# Editing a minibinder against an archaeal MIP18 family-like protein

The target is a MIP18 family-like domain-containing protein from Archaea.

Target sequence: MITKKDVVEALSQCKDPELDADIVNLGLIYGINVAEPGDVKITLTMTSAMCPVTSLILADAQLRLESIPNIGKVELELVWDPMWSPDMMSDEIKYRT

Starting binder: QPHYTAAERRMYELAADVIDRLIDRLEQGSADAERLSRMAAVEEADVAPTFPEQARLLRAIAAVGPNDPRFLRRLRRVNRRRLREFRRAVQ

This is the structural model for those sequences.
Amino acid sequence: MITKKDVVEALSQCKDPELDADIVNLGLIYGINVAEPGDVKITLTMTSAMCPVTSLILADAQLRLESIPNIGKVELELVWDPMWSPDMMSDEIKYRT
Amino acid sequence: QPHYTAAERRMYELAADVIDRLIDRLEQGSADAERLSRMAAVEEADVAPTFPEQARLLRAIAAVGPNDPRFLRRLRRVNRRRLREFRRAVQ
Repeated sequence: MITKKDVVEALSQCKDPELDADIVNLGLIYGINVAEPGDVKITLTMTSAMCPVTSLILADAQLRLESIPNIGKVELELVWDPMWSPDMMSDEIKYRT
Repeated sequence: QPHYTAAERRMYELAADVIDRLIDRLEQGSADAERLSRMAAVEEADVAPTFPEQARLLRAIAAVGPNDPRFLRRLRRVNRRRLREFRRAVQ
């Protein structure tokens, strides 16, 4: 059984190389839907639409999620509303810097 | 010797990880082989301005797909060797 916790753990390994922080703590994950038998849909954004690393981060997330045991279909939906801002970062990374 | 920013070093690491996982997935005989090859082609274009040698690996992955496992193993060895050399060079 795939859980949201399994998905969050995988996404926490995905880092934005410009900000040197994972995409969960950056506040880039707007939604996680897990449906039986293990299909996952992630709604997420990026720190910049023009970033050449955006597709690398998306590819990393896709491939890591697809490596979860018993995973079904993985869909990433990139959205730009609301636009990301630094205020969306978790307290964890704000107080580390 | 080239001097890379911290962000560029992390981008190299990220691209190397993506390359390695693409190869792993293609070697597993994935039903998603066409999608994985297209992903490699997209990443080639994004990586090429900064790290043309990694882009060349991505182009080769996109071209061969799952059709030559021996060649994919060679590409993995090249990728892992270059990552080790890169890490040594930026210390």

Every structure and outcome here comes from a prediction model, and none has been measured.

## The two helices and the surface around target L56

The first step combines A15I and R21I in the binder's first helix. Under these edits, predicted binding is worse, so the starting design remains the incumbent, the best design so far. Binder position 15 still rests on target L56, and position 21 on target L63 and R64. Removing a positive charge beside R64 might seem helpful, but the contacts neither explain the loss nor show which edit causes it.

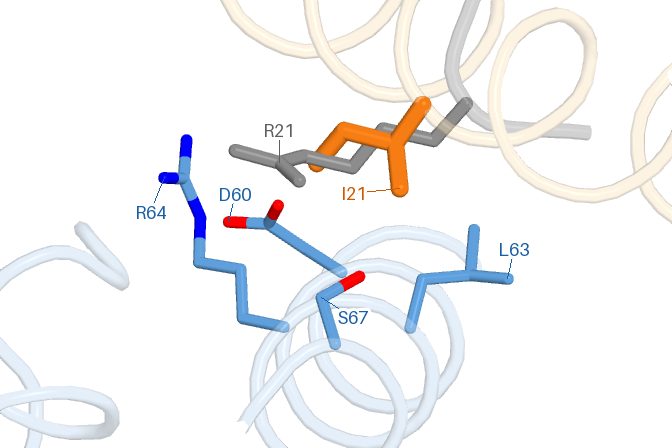
Binder edit R21I beside target D60, L63, R64 and S67, with the old side chain gray, the new one orange and target residues blue. The close-ups each come from a single predicted structure, whose polar contacts are dashed; the description keeps to bonds found in a majority of the models.

The next step makes V42A and D46L in the second helix. For this pair, the model expects binding to rise sharply, and both edits are kept. Binder D46 hydrogen-bonds to target S55, whereas L46 lies against target L56. Shortening binder V42 gives up only a faint contact with target S55. Removing a carboxylate from a largely nonpolar patch plausibly helps, though the credit belongs to the pair.

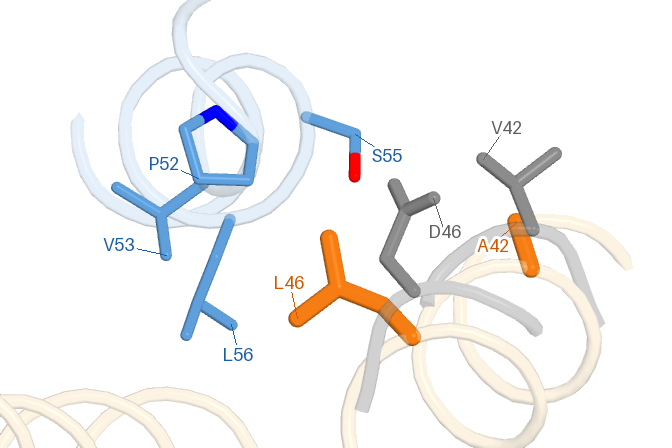
Binder edits D46L and V42A near target P52, V53, S55 and L56.

Relative to the incumbent, L46A seems to favor complex formation in the model, and it is carried forward. Binder position 46 trades its contact with target L56 for one with target P52, while binder M11 and V47 both reach L56. The smaller side chain may let its neighbors settle closer.

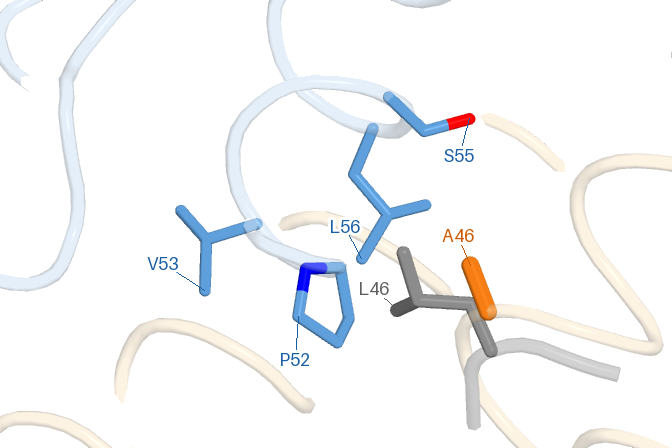
Binder edit L46A with target P52, V53, S55 and L56.

## From target E66 across to S55

Under R35E, in the second helix, predicted binding is much worse, and the edit is dropped. Binder R35 forms a salt bridge with target E66, while E35 finds no lasting partner. The edit both removes an attraction and puts a negative charge near an acidic residue, and this step alone cannot separate those effects.

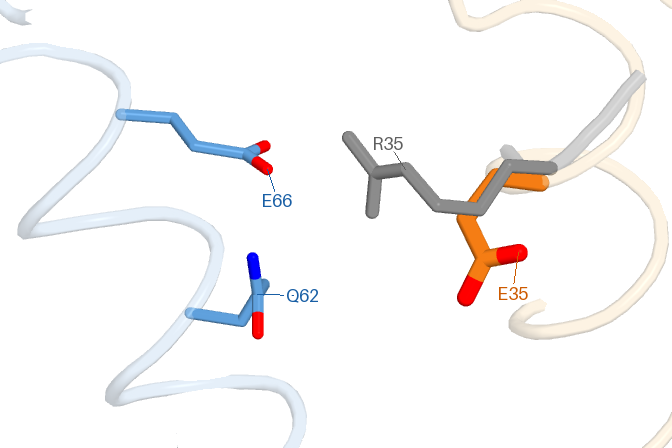
Binder edit R35E opposite target Q62 and E66.

For R21Y with E43S, the model expects binding to fall, so the incumbent stays. The binder docks differently: its position 21 leaves target L63 and R64 for P52 and V53. Binder S43 loses the glutamate's hydrogen bonds and only grazes target V53 and L56. With an edit in each helix and a changed pose, neither edit can be blamed alone.

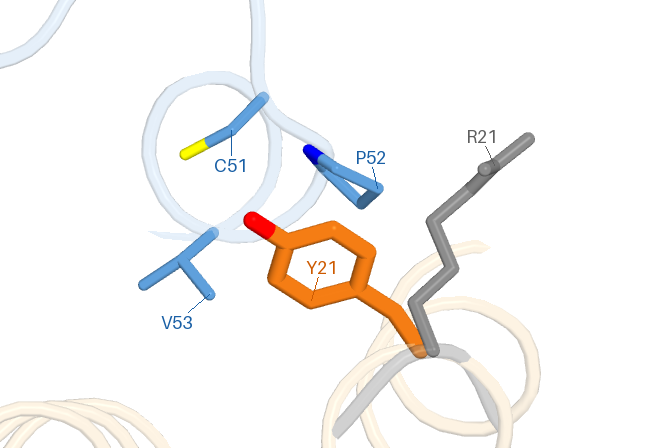
R21Y near target C51, P52 and V53, with the old binder laid onto the new pose.

Relative to the incumbent, A46P is predicted to disfavor complex formation, and alanine stays. Binder A46 sits against target P52, but proline makes only glancing contact with target P52 and S55. Proline lacks a backbone amide hydrogen and restricts the chain's geometry, so it may distort this part of the second helix.

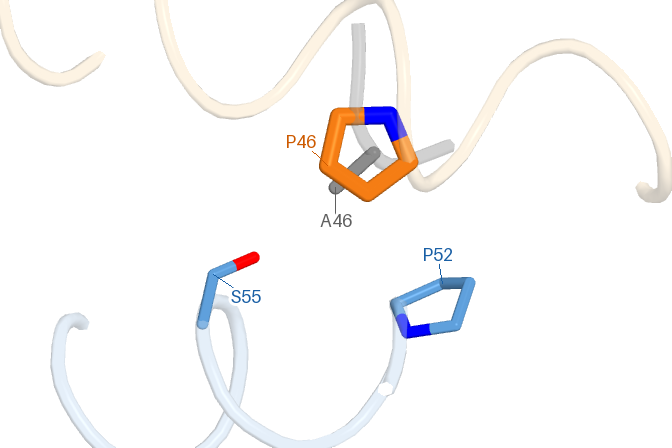
Binder edit A46P beside target P52 and S55.

Under E43V, predicted binding is better, and the variant becomes the incumbent. Binder E43 hydrogen-bonds to target S55 and the backbone of L56, and also touches target A59. Valine keeps just a nonpolar contact with target L56, which binder M11 and V47 now release. Fewer contacts can therefore accompany a better prediction, perhaps because the glutamate's hydrogen bonds do not repay the cost of stripping water from its charge.

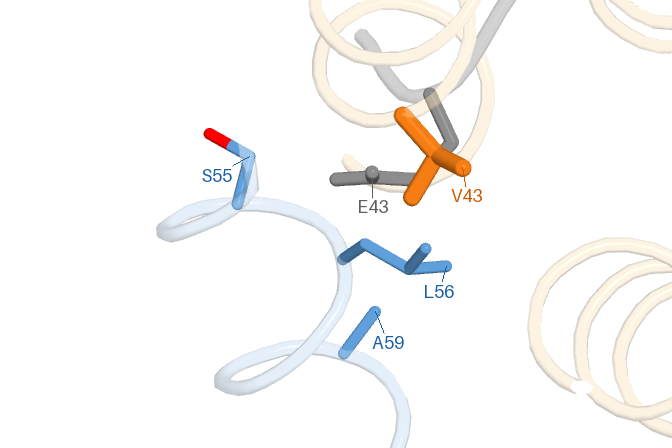
Binder edit E43V facing target S55, L56 and A59.

## The target's P17 loop and the flanks of its helix

For R10N, in the first helix, the model expects binding to hold, and the incumbent keeps arginine. Both side chains lie against target P17 and hydrogen-bond to its backbone. The salt bridge to target D20 becomes a hydrogen bond, suggesting that a neutral donor serves this loop about as well as a positive one.

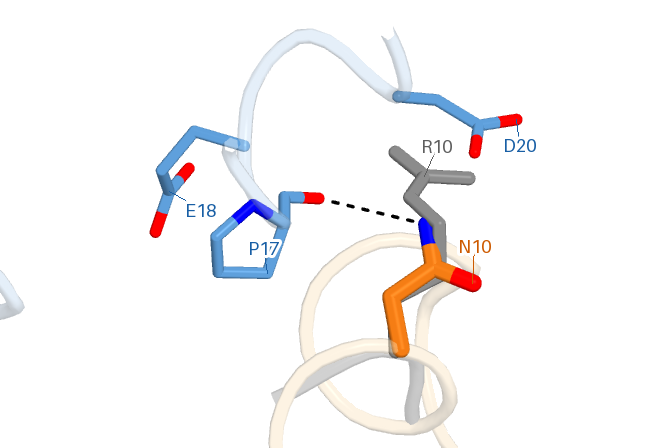
Binder edit R10N at target P17, E18 and D20.

Relative to the incumbent, A15M with R35N seems to leave modelled complex formation unaffected, and neither is adopted. Binder M15 touches target L56, as alanine does. Binder N35 loses the salt bridge to target E66, while binder R21 gains one to target D60. Compensation is possible, but the result suggests that the penalty for R35E owes more to the negative charge than to the missing bridge.

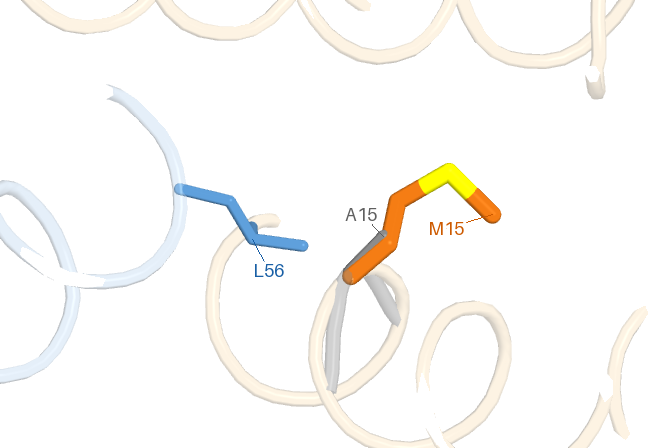
Binder edit A15M against target L56.

Under A42K, predicted binding is essentially unaffected, so alanine stays. Either residue at this second-helix position only brushes target S55. A long, charged side chain probably fits because it can extend into solvent.

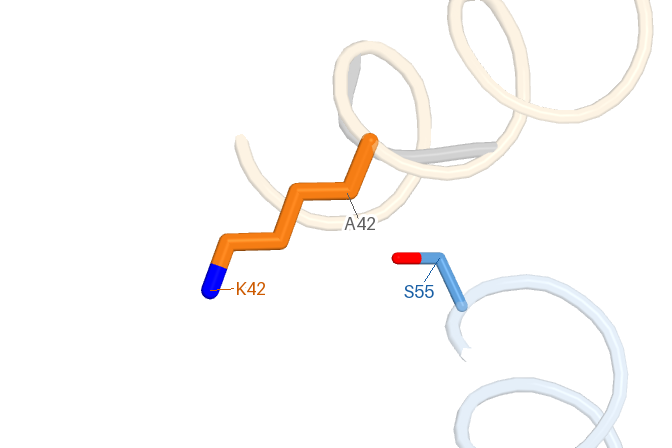
Binder edit A42K near target S55.

## The target's helical face from L56 to L63

For R21W, the model expects binding to fall steeply, and the edit is rejected. Binder R21 lies along target L63 and R64, whereas tryptophan meets target P52 in a different pose. Here a single edit is enough to move the binder. A broad, rigid ring may not fit where arginine's slender, flexible chain does.

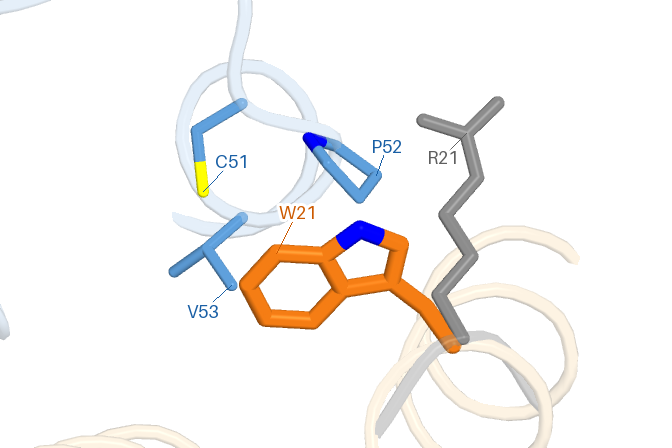
R21W near target C51, P52 and V53, with the old binder superposed on the new pose.

Relative to the incumbent, V18Y is predicted to strongly disfavor complex formation, so valine stays. Binder V18, midway along the first helix, nestles against target L56 and D60. Tyrosine instead reaches target A59, D60 and L63. Although binder R21 gains a salt bridge to target D60, binder A15 loses target L56 and binder L22 loses target L63. The ring appears to wedge the helices apart, costing contacts a turn away on either side.

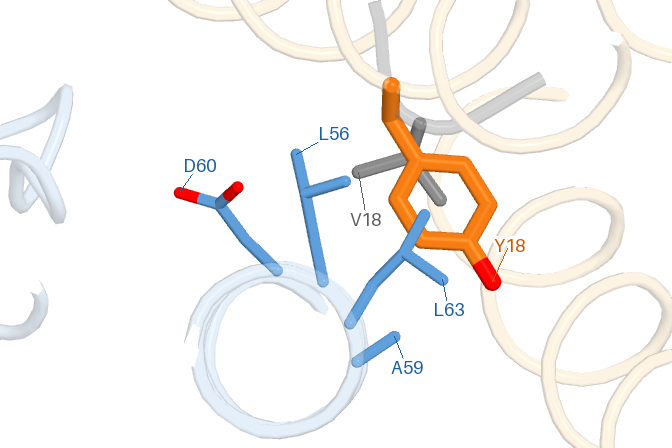
Binder edit V18Y among target L56, A59, D60 and L63.

Under A46T, computed binding is about the same, and the incumbent stands. Binder A46 by now only skims target P52, S55 and L56, while threonine rests on target V53. The added contact brings no clear benefit, which suggests that this edge of the interface tolerates a small residue without depending on it.

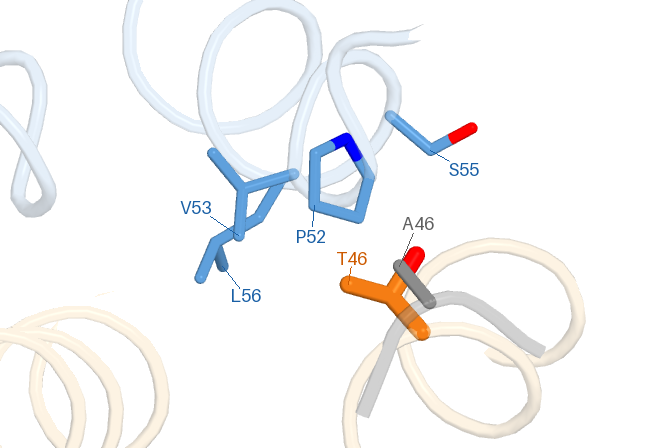
Binder edit A46T with target P52, V53, S55 and L56.

For V43I, the model expects binding to hold, and valine is retained. Isoleucine preserves the contact with target L56 and extends to target A59. Both residues are branched and nonpolar, and valine apparently already covers the surface that matters.

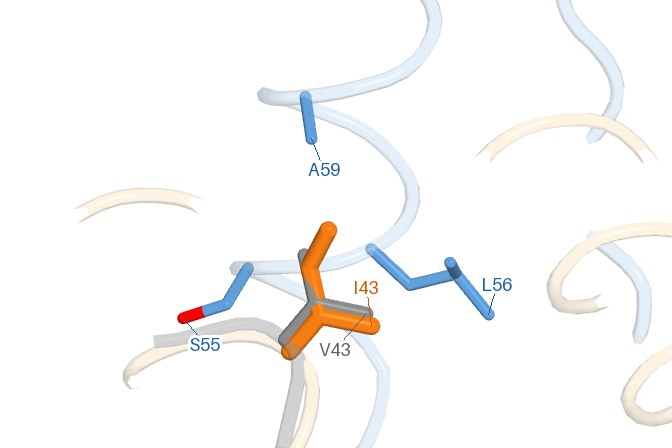
Binder edit V43I facing target S55, L56 and A59.

## The charged rim

Relative to the incumbent, R25N seems to leave predicted complex formation unchanged, and it is not taken up. Binder R25, late in the first helix, pairs with target E66, while asparagine just grazes target L63. This salt bridge may be dispensable because binder R35 also pairs with E66.

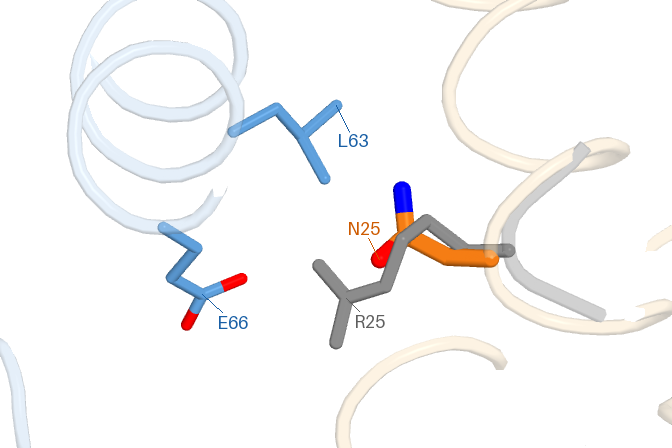
Binder edit R25N near target L63 and E66.

Under E34I, modelled binding is unaffected, so glutamate remains. Neither residue at this second-helix position makes a persistent contact with the target. A salt bridge appears between binder R21 and target D60, with no evident net gain.

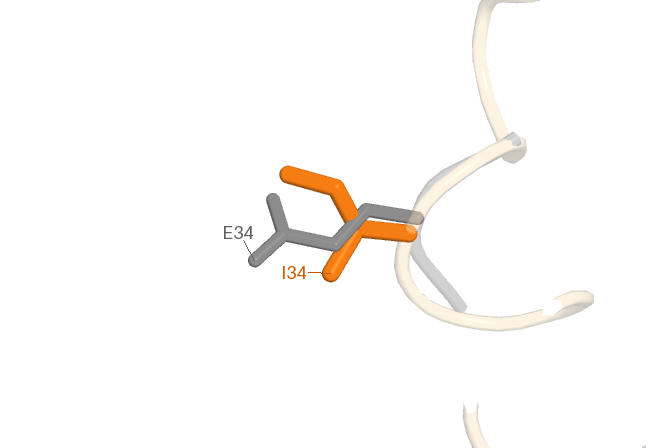
Binder edit E34I, with no target residue close enough to draw.

For R21Y with R35T, the model expects binding to fall a long way, and both edits are discarded. Binder T35 gives up the salt bridge to target E66, and binder Y21 leaves target L63 and R64 for P52 as the pose changes. The two effects are not separated here, but every variant with an aromatic residue at binder position 21 shows a similar relocation.

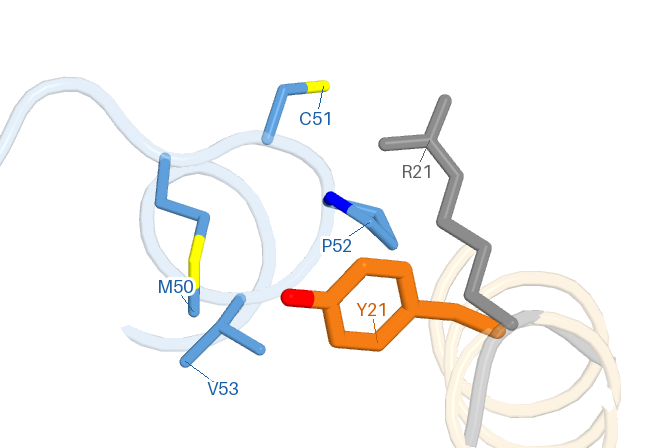
R21Y near target M50, C51, P52 and V53, with the old binder overlaid on the new pose.

Relative to the incumbent, R10D with R21K is predicted to disfavor complex formation, and neither is kept. Binder D10 still touches target P17 but loses the backbone hydrogen bond, and it sets a negative charge beside target D20. Binder K21 keeps its contact with target L63 and stays near the like charge of target R64 without resting on it. Repulsion at the loop is a plausible cause, though the lysine may contribute.

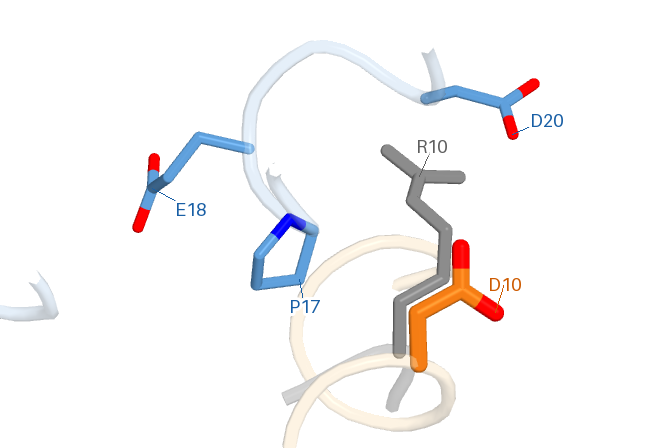
Binder edit R10D at target P17, E18 and D20.

## The interface as a whole

The best design overall carries V42A, E43V and D46A, the last reached by way of leucine. It is predicted to bind far better than the start, and its interface is modelled with confidence.

Final binder: QPHYTAAERRMYELAADVIDRLIDRLEQGSADAERLSRMAAAVEAAVAPTFPEQARLLRAIAAVGPNDPRFLRRLRRVNRRRLREFRRAVQ

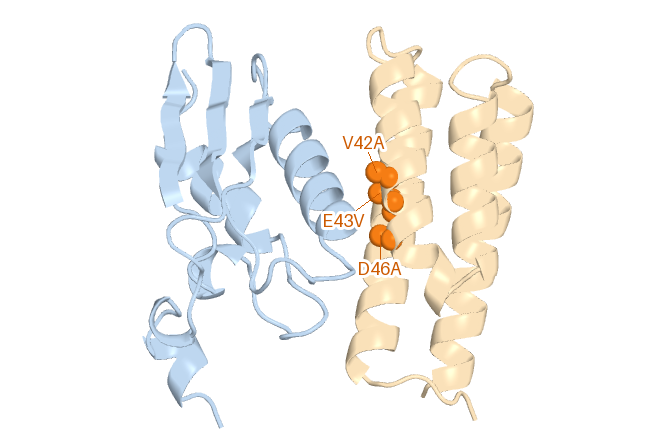
The final complex, with the target pale blue, the binder pale orange and side chains that differ from the start as orange spheres.

The predictions favor a compact, nonpolar face against the target's helix. Binder L14, A15, V18 and V43 surround target L56, while binder L22 and M39 cover target L63. Binder A7 and M11 meet the neighboring loops. Positions 7, 11, 14, 22 and 39 are never edited, so their roles rest on contacts alone. Position 18 prefers valine to a bulky tyrosine, and position 43 does best with valine or isoleucine. Position 46 suits alanine or threonine, and position 42 accepts alanine or lysine.

Around that face, the predictions favor a hydrogen-bond donor, arginine or asparagine, at binder position 10 for target P17 and D20. They also favor keeping arginine at binder position 21, along target L63 and R64. Binder R25 and R35 both pair with target E66, and either bridge appears expendable while the other arginine remains.

The changes to avoid are aromatic rings at binder positions 18 and 21, proline at 46, and acidic side chains at 35 and 43. Acids at 10 and 46 are probably unfavorable too, although that evidence comes from paired edits.